A phenylalanine on one of the target's beta strands offers a binder an aromatic ring to lean on, in a site otherwise rich in tyrosines and glutamates. The target is a TY-Chap N-terminal domain-containing protein from an Actinomycetes bacterium, possibly just one domain of it.

Target sequence: MESTIFEYLASRKGKQFTIESLSNVYTGIYFQGYSEPGGYITVEAASNISVKPPLDADNRKGLIKIGWEPPSDGLPNFIKFLDLKESENAEIAKLFVETLQDGYKLEIGTFKVEV

Starting minibinder, 86 residues: MVRVEYEDGLLTVTIKEGGKTVTKTFNPRNIKAAKIKLPESDGFVYVIRDPRRDRFYVSIVRPNGRARYIVAFGPDDVVDVEAPIN

Modelled complex:
């Protein structure tokens, strides 16, 4: 799973990317990111705008504990501003897997990633 | 269609959907985030400021709840870009 995300990030073209997660618990889980020159990247994790059934307080706490800024007025998704170069795709892949497991609380073997 | 224009501290977002046009102009340094509703569907364009790096990000949330980045820029950049809503 982490390697699948890494391989996608390593092979992608352009500055923007999207990664979907398919699970037997939720629909609408996705990540997106935007890479900029100088090693800056912004990443987002899906919120209750798209996720069904809605995430609960334990999900929100887990996402915040990982370091995601929660949704607010004018900010529809969880967001992180990262100082990672595009060549640091392994760290982004690790973040997304950690987010699926510790944020969205998905059990190993119950979810897939799709690009 | 979403057009994003930025020059000399003023960001203009123009949204055309279903024959309707919405235009908003503002100084993005005065906000942490802003939201501009799409004129026809249930999405919006949002603008986020990262104050640590003085960077601005413009994205669209489509009717299916998915977000997509349009452009990112700094305060001294000149921007004129267009993107589809979908």
């Amino acid at each position: 799973m982490e390697s699948t995300i890494f391989e996608y990030l390593a092979s992608r073209k352009g500055k923007q990317f999207t990664i979907e997660s398919l699970s037997n618990v939720y629909t609408g889980i996705y990540f997106q990111g935007y890479s900029e020159p100088g090693g800056y990247i912004t990443v987002e994790a899906a919120s209750n705008i798209s996720v069904k059934p809605p995430l609960d307080a334990d999900n929100r706490k887990g996402l915040i504990k990982i370091g995601w800024e929660p949704p607010s007025d004018g900010l529809p998704n969880f967001i992180k501003f990262l100082d990672l170069k595009e060549s640091e795709n392994a760290e982004i892949a690790k973040l997304f897997v950690e987010t699926l497991q510790d944020g969205y609380k998905l059990e190993i073997g119950t979810f897939k990633v799709e690009v | 269609m979403v057009r994003v224009e930025y020059e000399d501290g003023l960001l203009t977002v123009t949204i055309k959907e279903g024959g309707k046009t919405v235009t908003k102009t503002f100084n993005p340094r005065n906000i942490k985030a802003a939201k501009i509703k799409l004129p026809e569907s249930d999405g919006f364009v949002y603008v986020i400021r990262d104050p640590r790096r003085d960077r601005f990000y413009v994205s669209i949330v489509r009717p299916n709840g998915r977000a997509r980045y349009i452009v990112a820029f700094g305060p001294d950049d000149v921007v004129d870009v267009e993107a589809p809503i979908n």

The structures and all effects on binding described here are computed predictions, not measurements.

That phenylalanine is the target's Phe81. The starting binder lays its strands across it, the nearby Glu36 and Glu44, and a loop containing Gly74, Leu75 and Pro76. Each variant is made from, and compared with, the best design so far, called the baseline.

## Variant 1: position 55

Replacing binder arginine 55 with glutamate is predicted to impair binding. In the baseline, this strand residue forms a salt bridge with the target's Glu36. The variant has no reliable pose, but placing one carboxylate beside another plausibly creates repulsion. Arg55 stays.

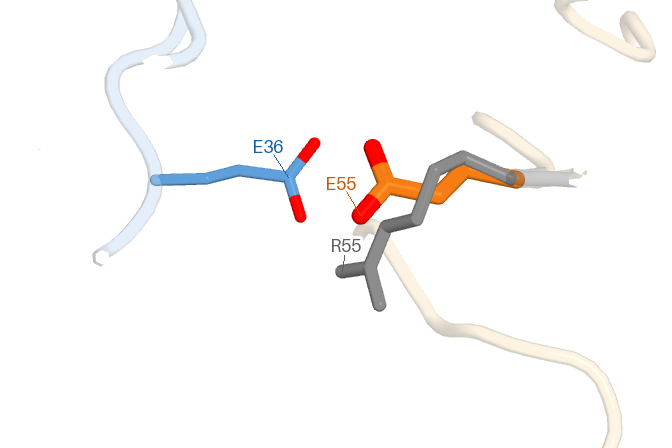
Arginine 55 to glutamate, overlaid on the baseline pose near target Glu36, with the old side chain gray, the new one orange and target residues blue. The close-ups each come from a single predicted structure, whose polar contacts are dashed; the description keeps to bonds found in a majority of the models.

## Variant 2: position 50

Changing binder aspartate 50 to serine leaves predicted binding about the same. Both side chains rest against the target's Phe81 from the end of a strand, so that contact apparently needs no charge. The pose shifts, with the binder gaining contacts at target Ile49 and Phe81 and losing others at Pro76 and Tyr30. These may cancel out, and the baseline stands.

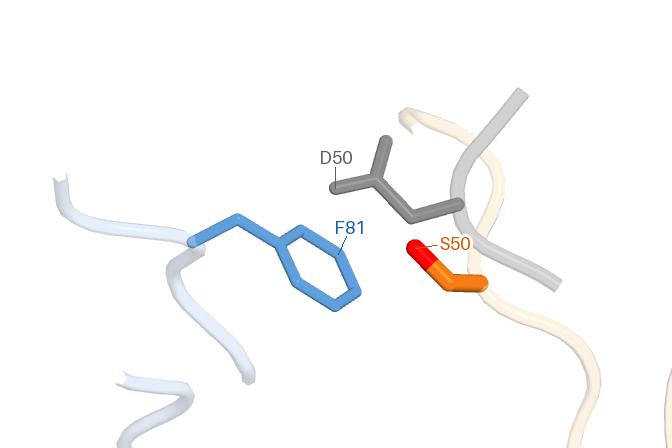
Aspartate 50 to serine, beside target Phe81.

## Variant 3: position 61

With binder valine 61 changed to isoleucine, the modelled interaction gets weaker. Valine sits on a strand and touches the target's Pro76. The extra carbon may crowd that loop, though the variant's placement is too uncertain to confirm a clash. Val61 is retained.

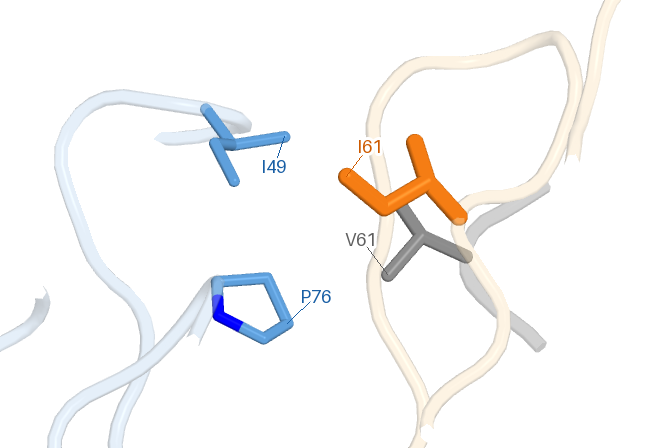
Valine 61 to isoleucine, with target Ile49 and Pro76.

## Variant 4: position 69

The replacement of binder tyrosine 69 with serine is expected to hurt. From its strand, the tyrosine covers target Gln32, Gly33, Tyr34, Thr42 and Glu44, and hydrogen bonds to Glu44. No dependable pose emerges for the variant. Serine keeps a hydroxyl but probably lacks both the reach and the broad packing surface, and it is not adopted.

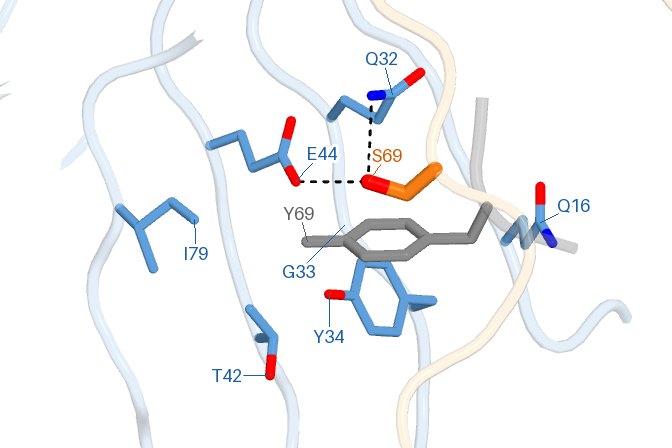
Tyrosine 69 to serine, among target residues including Gln32, Tyr34, Thr42 and Glu44.

## Variant 5: position 55

Binder arginine 55 to leucine makes no real difference to predicted binding. Leucine cannot form the salt bridge to target Glu36, and the variant's pose is uncertain. Taken with the glutamate result, this suggests that avoiding a negative charge here matters more than supplying a positive one. The baseline keeps arginine.

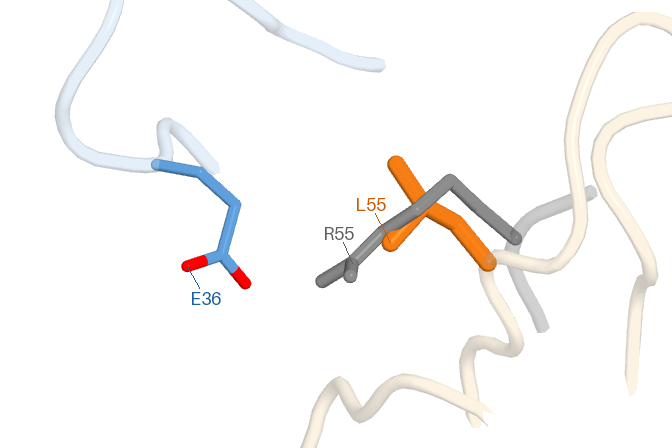
Arginine 55 to leucine, near target Glu36.

## Variant 6: positions 69 and 71

When binder tyrosine 69 goes to glutamine and valine 71 to leucine, the modelled interface deteriorates. Glutamine can hydrogen bond but has no ring to spread over the target's sheet. Val71, on the same strand, only grazes target Tyr34 in the baseline. Losing the ring is a plausible cause, as with serine, but the paired replacements and an unreliable pose leave the blame unsettled. Neither is kept.

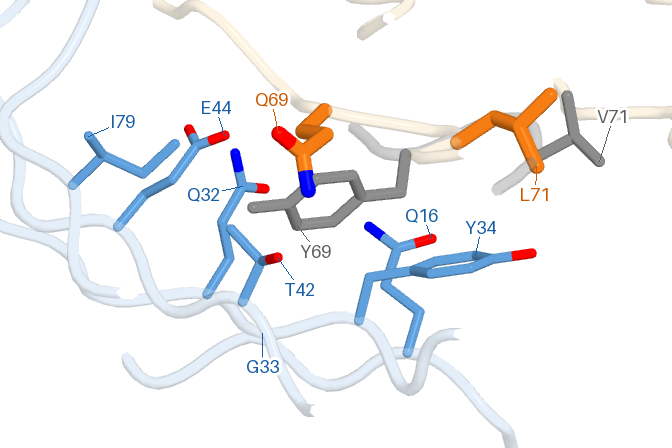
Tyrosine 69 to glutamine and valine 71 to leucine, with target residues including Gln32, Tyr34 and Glu44.

## Variant 7: position 53

Binder arginine 53 to glutamate is predicted to diminish binding. The arginine extends from a loop to lie against the target's Tyr40. The variant cannot be placed with confidence, but glutamate is shorter and brings negative charge toward an already acidic surface, and either could count against it. Arg53 remains.

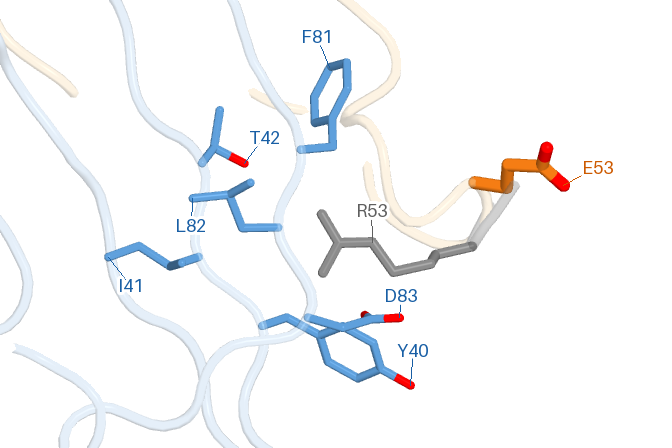
Arginine 53 to glutamate, overlaid on the baseline pose near target residues including Tyr40, Phe81 and Asp83.

## Variant 8: positions 46 and 66

Together, binder tyrosine 46 to glutamate and arginine 66 to tyrosine are expected to hurt. In the baseline, Tyr46 touches target Pro76 and hydrogen bonds to Glu44, while Arg66, on another strand, pairs with target Glu20 and leans on Tyr30. A new carboxylate near Glu44 could be unfavorable, as could a rigid ring at 66. The variant has no trustworthy pose, the effects cannot be separated, and both are dropped.

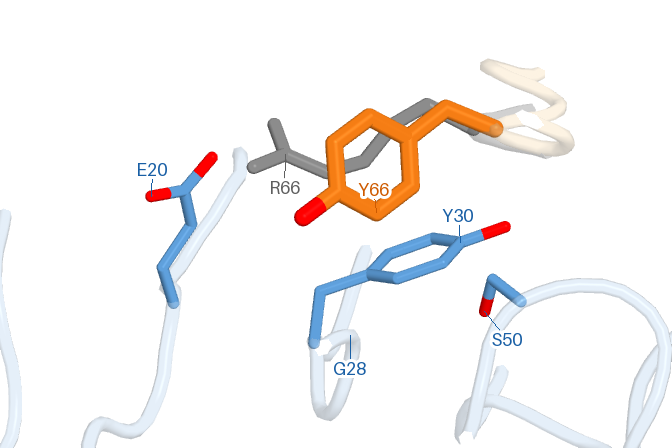
Arginine 66 to tyrosine, with target Glu20, Gly28, Tyr30 and Ser50.

## Variant 9: position 66

Binder arginine 66 to glutamine, on its own, is predicted to improve binding greatly. The salt bridge to target Glu20 becomes a hydrogen bond, packing against Tyr30 persists, and binder Pro51 now meets target Phe81. These modest changes do not fully explain so large a gain. The shorter, neutral side chain may let the strand settle more comfortably against the target. This variant becomes the baseline.

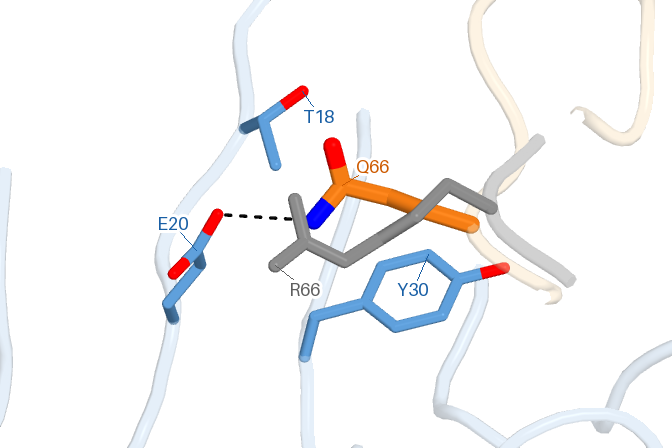
Arginine 66 to glutamine, with target Thr18, Glu20 and Tyr30.

## Variant 10: position 59

The modelled interaction gets stronger when binder serine 59 becomes lysine. The serine, on a strand, hardly reaches target Gln32, whereas lysine spans the gap and forms a salt bridge with target Glu44. Binder Tyr46 gives up its hydrogen bonds to target Gln32 and Glu44 and settles against Gly74, while the backbone of binder Asn64 bonds to target Tyr30. The new charge pair likely drives the gain, and Lys59 joins the baseline.

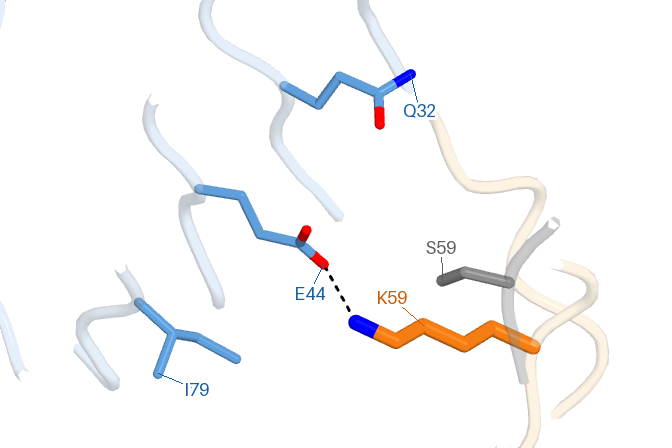
Serine 59 to lysine, with target Gln32, Glu44 and Ile79.

## Variant 11: position 53

Changing binder arginine 53 to serine is predicted to impair binding. The packing on target Tyr40 disappears, and serine finds no lasting partner. A hydrogen bond from binder Tyr57 to target Thr42 appears but seemingly does not compensate. Since a neutral replacement also fares poorly, arginine's reach or positive charge probably contributes something of its own. It stays.

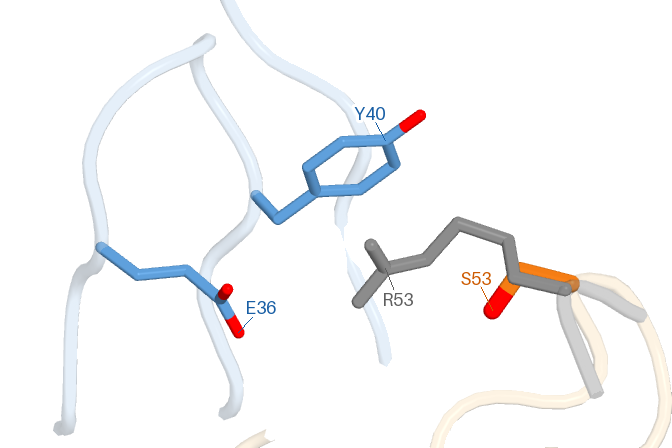
Arginine 53 to serine, with target Glu36 and Tyr40.

## Variant 12: positions 46 and 61

With binder tyrosine 46 changed to glutamate and valine 61 to alanine, the modelled interface deteriorates sharply. In the baseline, Tyr46 lies against target Gly74 and Pro76, and Val61 just brushes Pro76. The pair removes nonpolar surface facing this loop and adds a negative charge. With no credible pose and neither replacement tested alone, the cause stays open. Both are discarded.

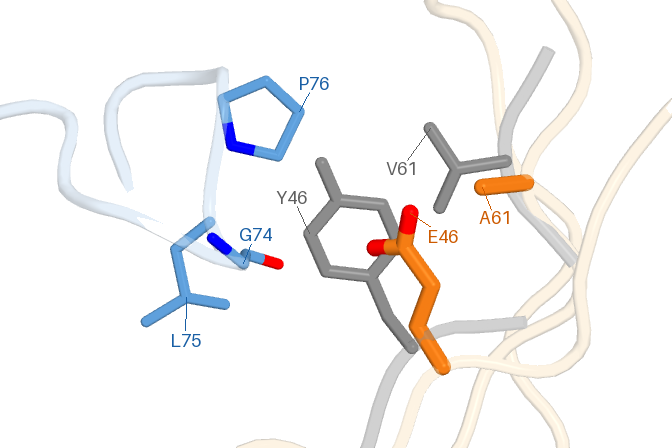
Tyrosine 46 to glutamate and valine 61 to alanine, beside target Gly74, Leu75 and Pro76.

## Variant 13: positions 33 and 53

Binder alanine 33 to leucine, combined with arginine 53 to asparagine, is expected to hurt. From its strand, leucine touches the same target residues as alanine, Gly74 and Leu75, while asparagine scarcely reaches target Tyr40. Added contacts elsewhere with target Leu75 and Glu36 do not rescue the variant. The result fits the other losses at position 53, though Leu33 may share responsibility. The baseline is unchanged.

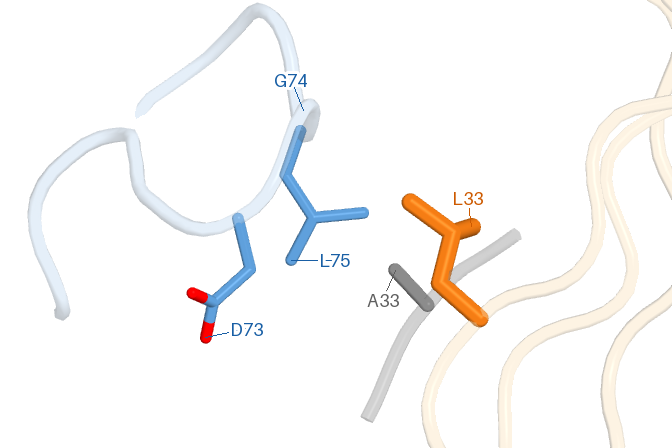
Alanine 33 to leucine, with target Asp73, Gly74 and Leu75.

## Variant 14: position 64

Replacing binder asparagine 64 with tyrosine is predicted to diminish binding severely. The backbone hydrogen bonds from this loop residue and neighboring Gly65 to target Tyr30 both vanish, and the new ring only skims target Ile49 and Ser50. Despite some new contacts, binder Ala33 also leaves target Leu75, and binder Ile48 leaves Phe81. Asparagine readily adopts turn conformations, so tyrosine may distort the loop and unseat the binder. Asn64 is kept.

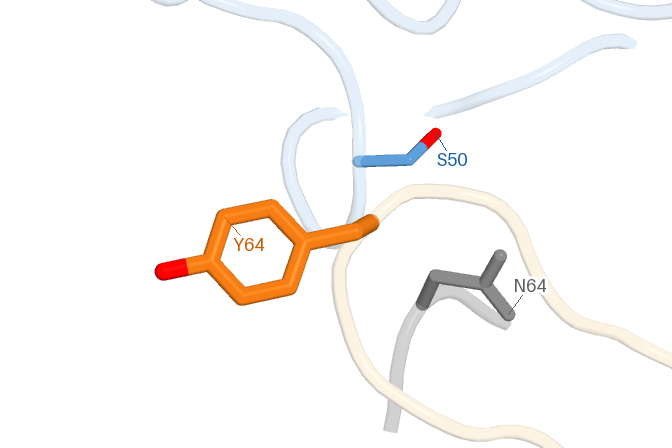
Asparagine 64 to tyrosine, near target Ser50.

## Variant 15: position 46

Binder tyrosine 46 to serine is expected to help. In place of a ring resting on target Gly74 and Pro76, a small hydroxyl hydrogen bonds to the Gly74 backbone. Binder Phe44 regains contact with Pro76, the backbone of binder Ala67 bonds to target Gln16, and binder Ala72 meets target Glu36. A small, uncharged side chain seems to allow a closer fit, which glutamate may not have offered. Ser46 enters the baseline.

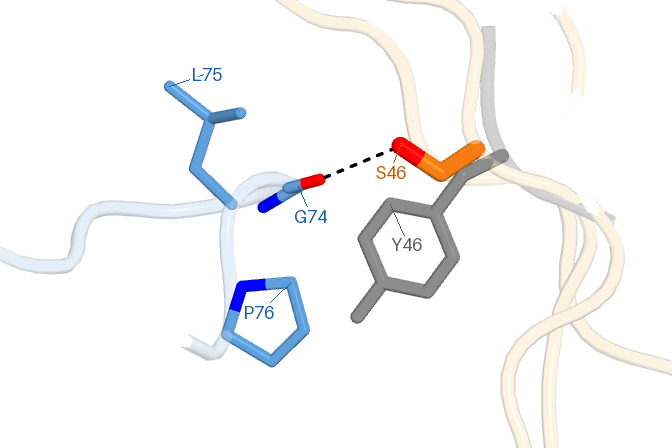
Tyrosine 46 to serine, with target Gly74, Leu75 and Pro76.

## Variant 16: positions 50 and 72

Binder aspartate 50 to asparagine and alanine 72 to serine are together predicted to boost binding. Asn50 keeps the contact with target Phe81 while shedding a negative charge. On its strand, Ser72 turns simple contact with target Glu36 into a hydrogen bond and also touches Tyr34. That bond is an appealing explanation, since removing the charge at 50 earlier changed little, but neither replacement is isolated. Both are carried forward.

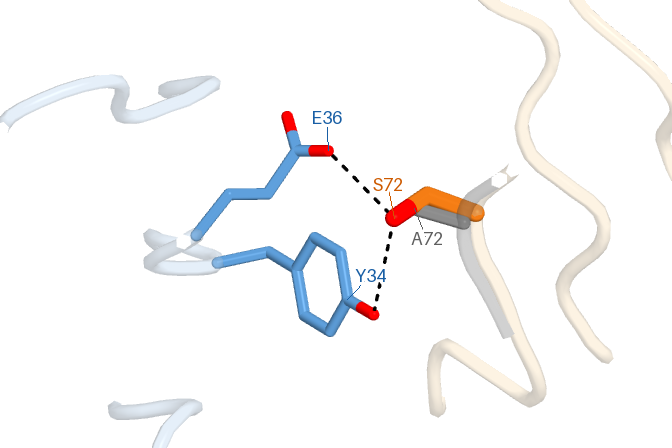
Alanine 72 to serine, with target Tyr34 and Glu36.

## Variant 17: position 59

The modelled interaction gets weaker with binder lysine 59 changed to isoleucine. Isoleucine packs against target Tyr34 but cannot keep the salt bridge to Glu44, and binder Tyr69 loses its hydrogen bond to that glutamate too. New contacts with target Gln32 and Lys15 apparently fall short of making up for this. As the comparison with serine also suggests, this position seems to favor a long, positive side chain. Lys59 stays.

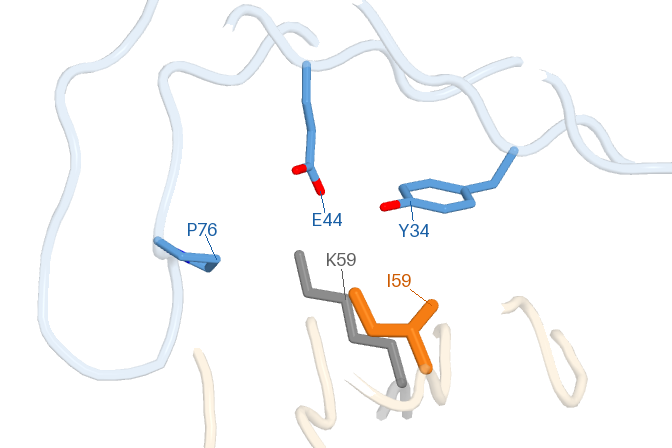
Lysine 59 to isoleucine, with target Tyr34, Glu44 and Pro76.

## The resulting design

The best design overall is variant 16, which carries tyrosine 46 to serine, aspartate 50 to asparagine, serine 59 to lysine, arginine 66 to glutamine and alanine 72 to serine. It is predicted to bind far better than the start, and its interface is modelled with confidence.

Final sequence: MVRVEYEDGLLTVTIKEGGKTVTKTFNPRNIKAAKIKLPESDGFVSVIRNPRRDRFYVKIVRPNGQARYIVSFGPDDVVDVEAPIN

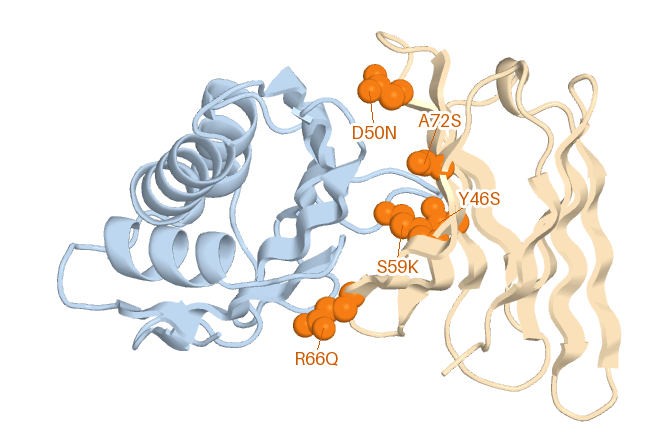
The final complex, with the target pale blue, the binder pale orange and the side chains that differ from the start as orange spheres.

## What this target wants

At the center of the site, the predictions favor positive charge and hydrogen bond donors facing the target's glutamates. Binder Lys59 and Tyr69 engage Glu44, with the tyrosine ring also covering target Tyr34. Binder Arg53, Arg55, Tyr57 and Ser72 surround target Glu36. Of the two arginines, Arg53, which also lies against target Tyr40, looks harder to replace.

Along the edge, the predictions favor backbone hydrogen bonds from binder residues 64 to 69 to target Gln16, Tyr30 and Gln32, with asparagine at 64 and glutamine rather than arginine at 66. Facing the target's Gly74 to Pro76 loop, they favor a small polar residue at binder position 46 and valine over isoleucine at 61. Target Phe81 is covered by binder Ile48, Tyr57 and position 50, where several small polar side chains appear acceptable.

The predictions argue against acidic residues at binder positions 53 and 55, shortening the side chain at 53, tyrosine at 64, and giving up either the ring at 69 or the lysine at 59.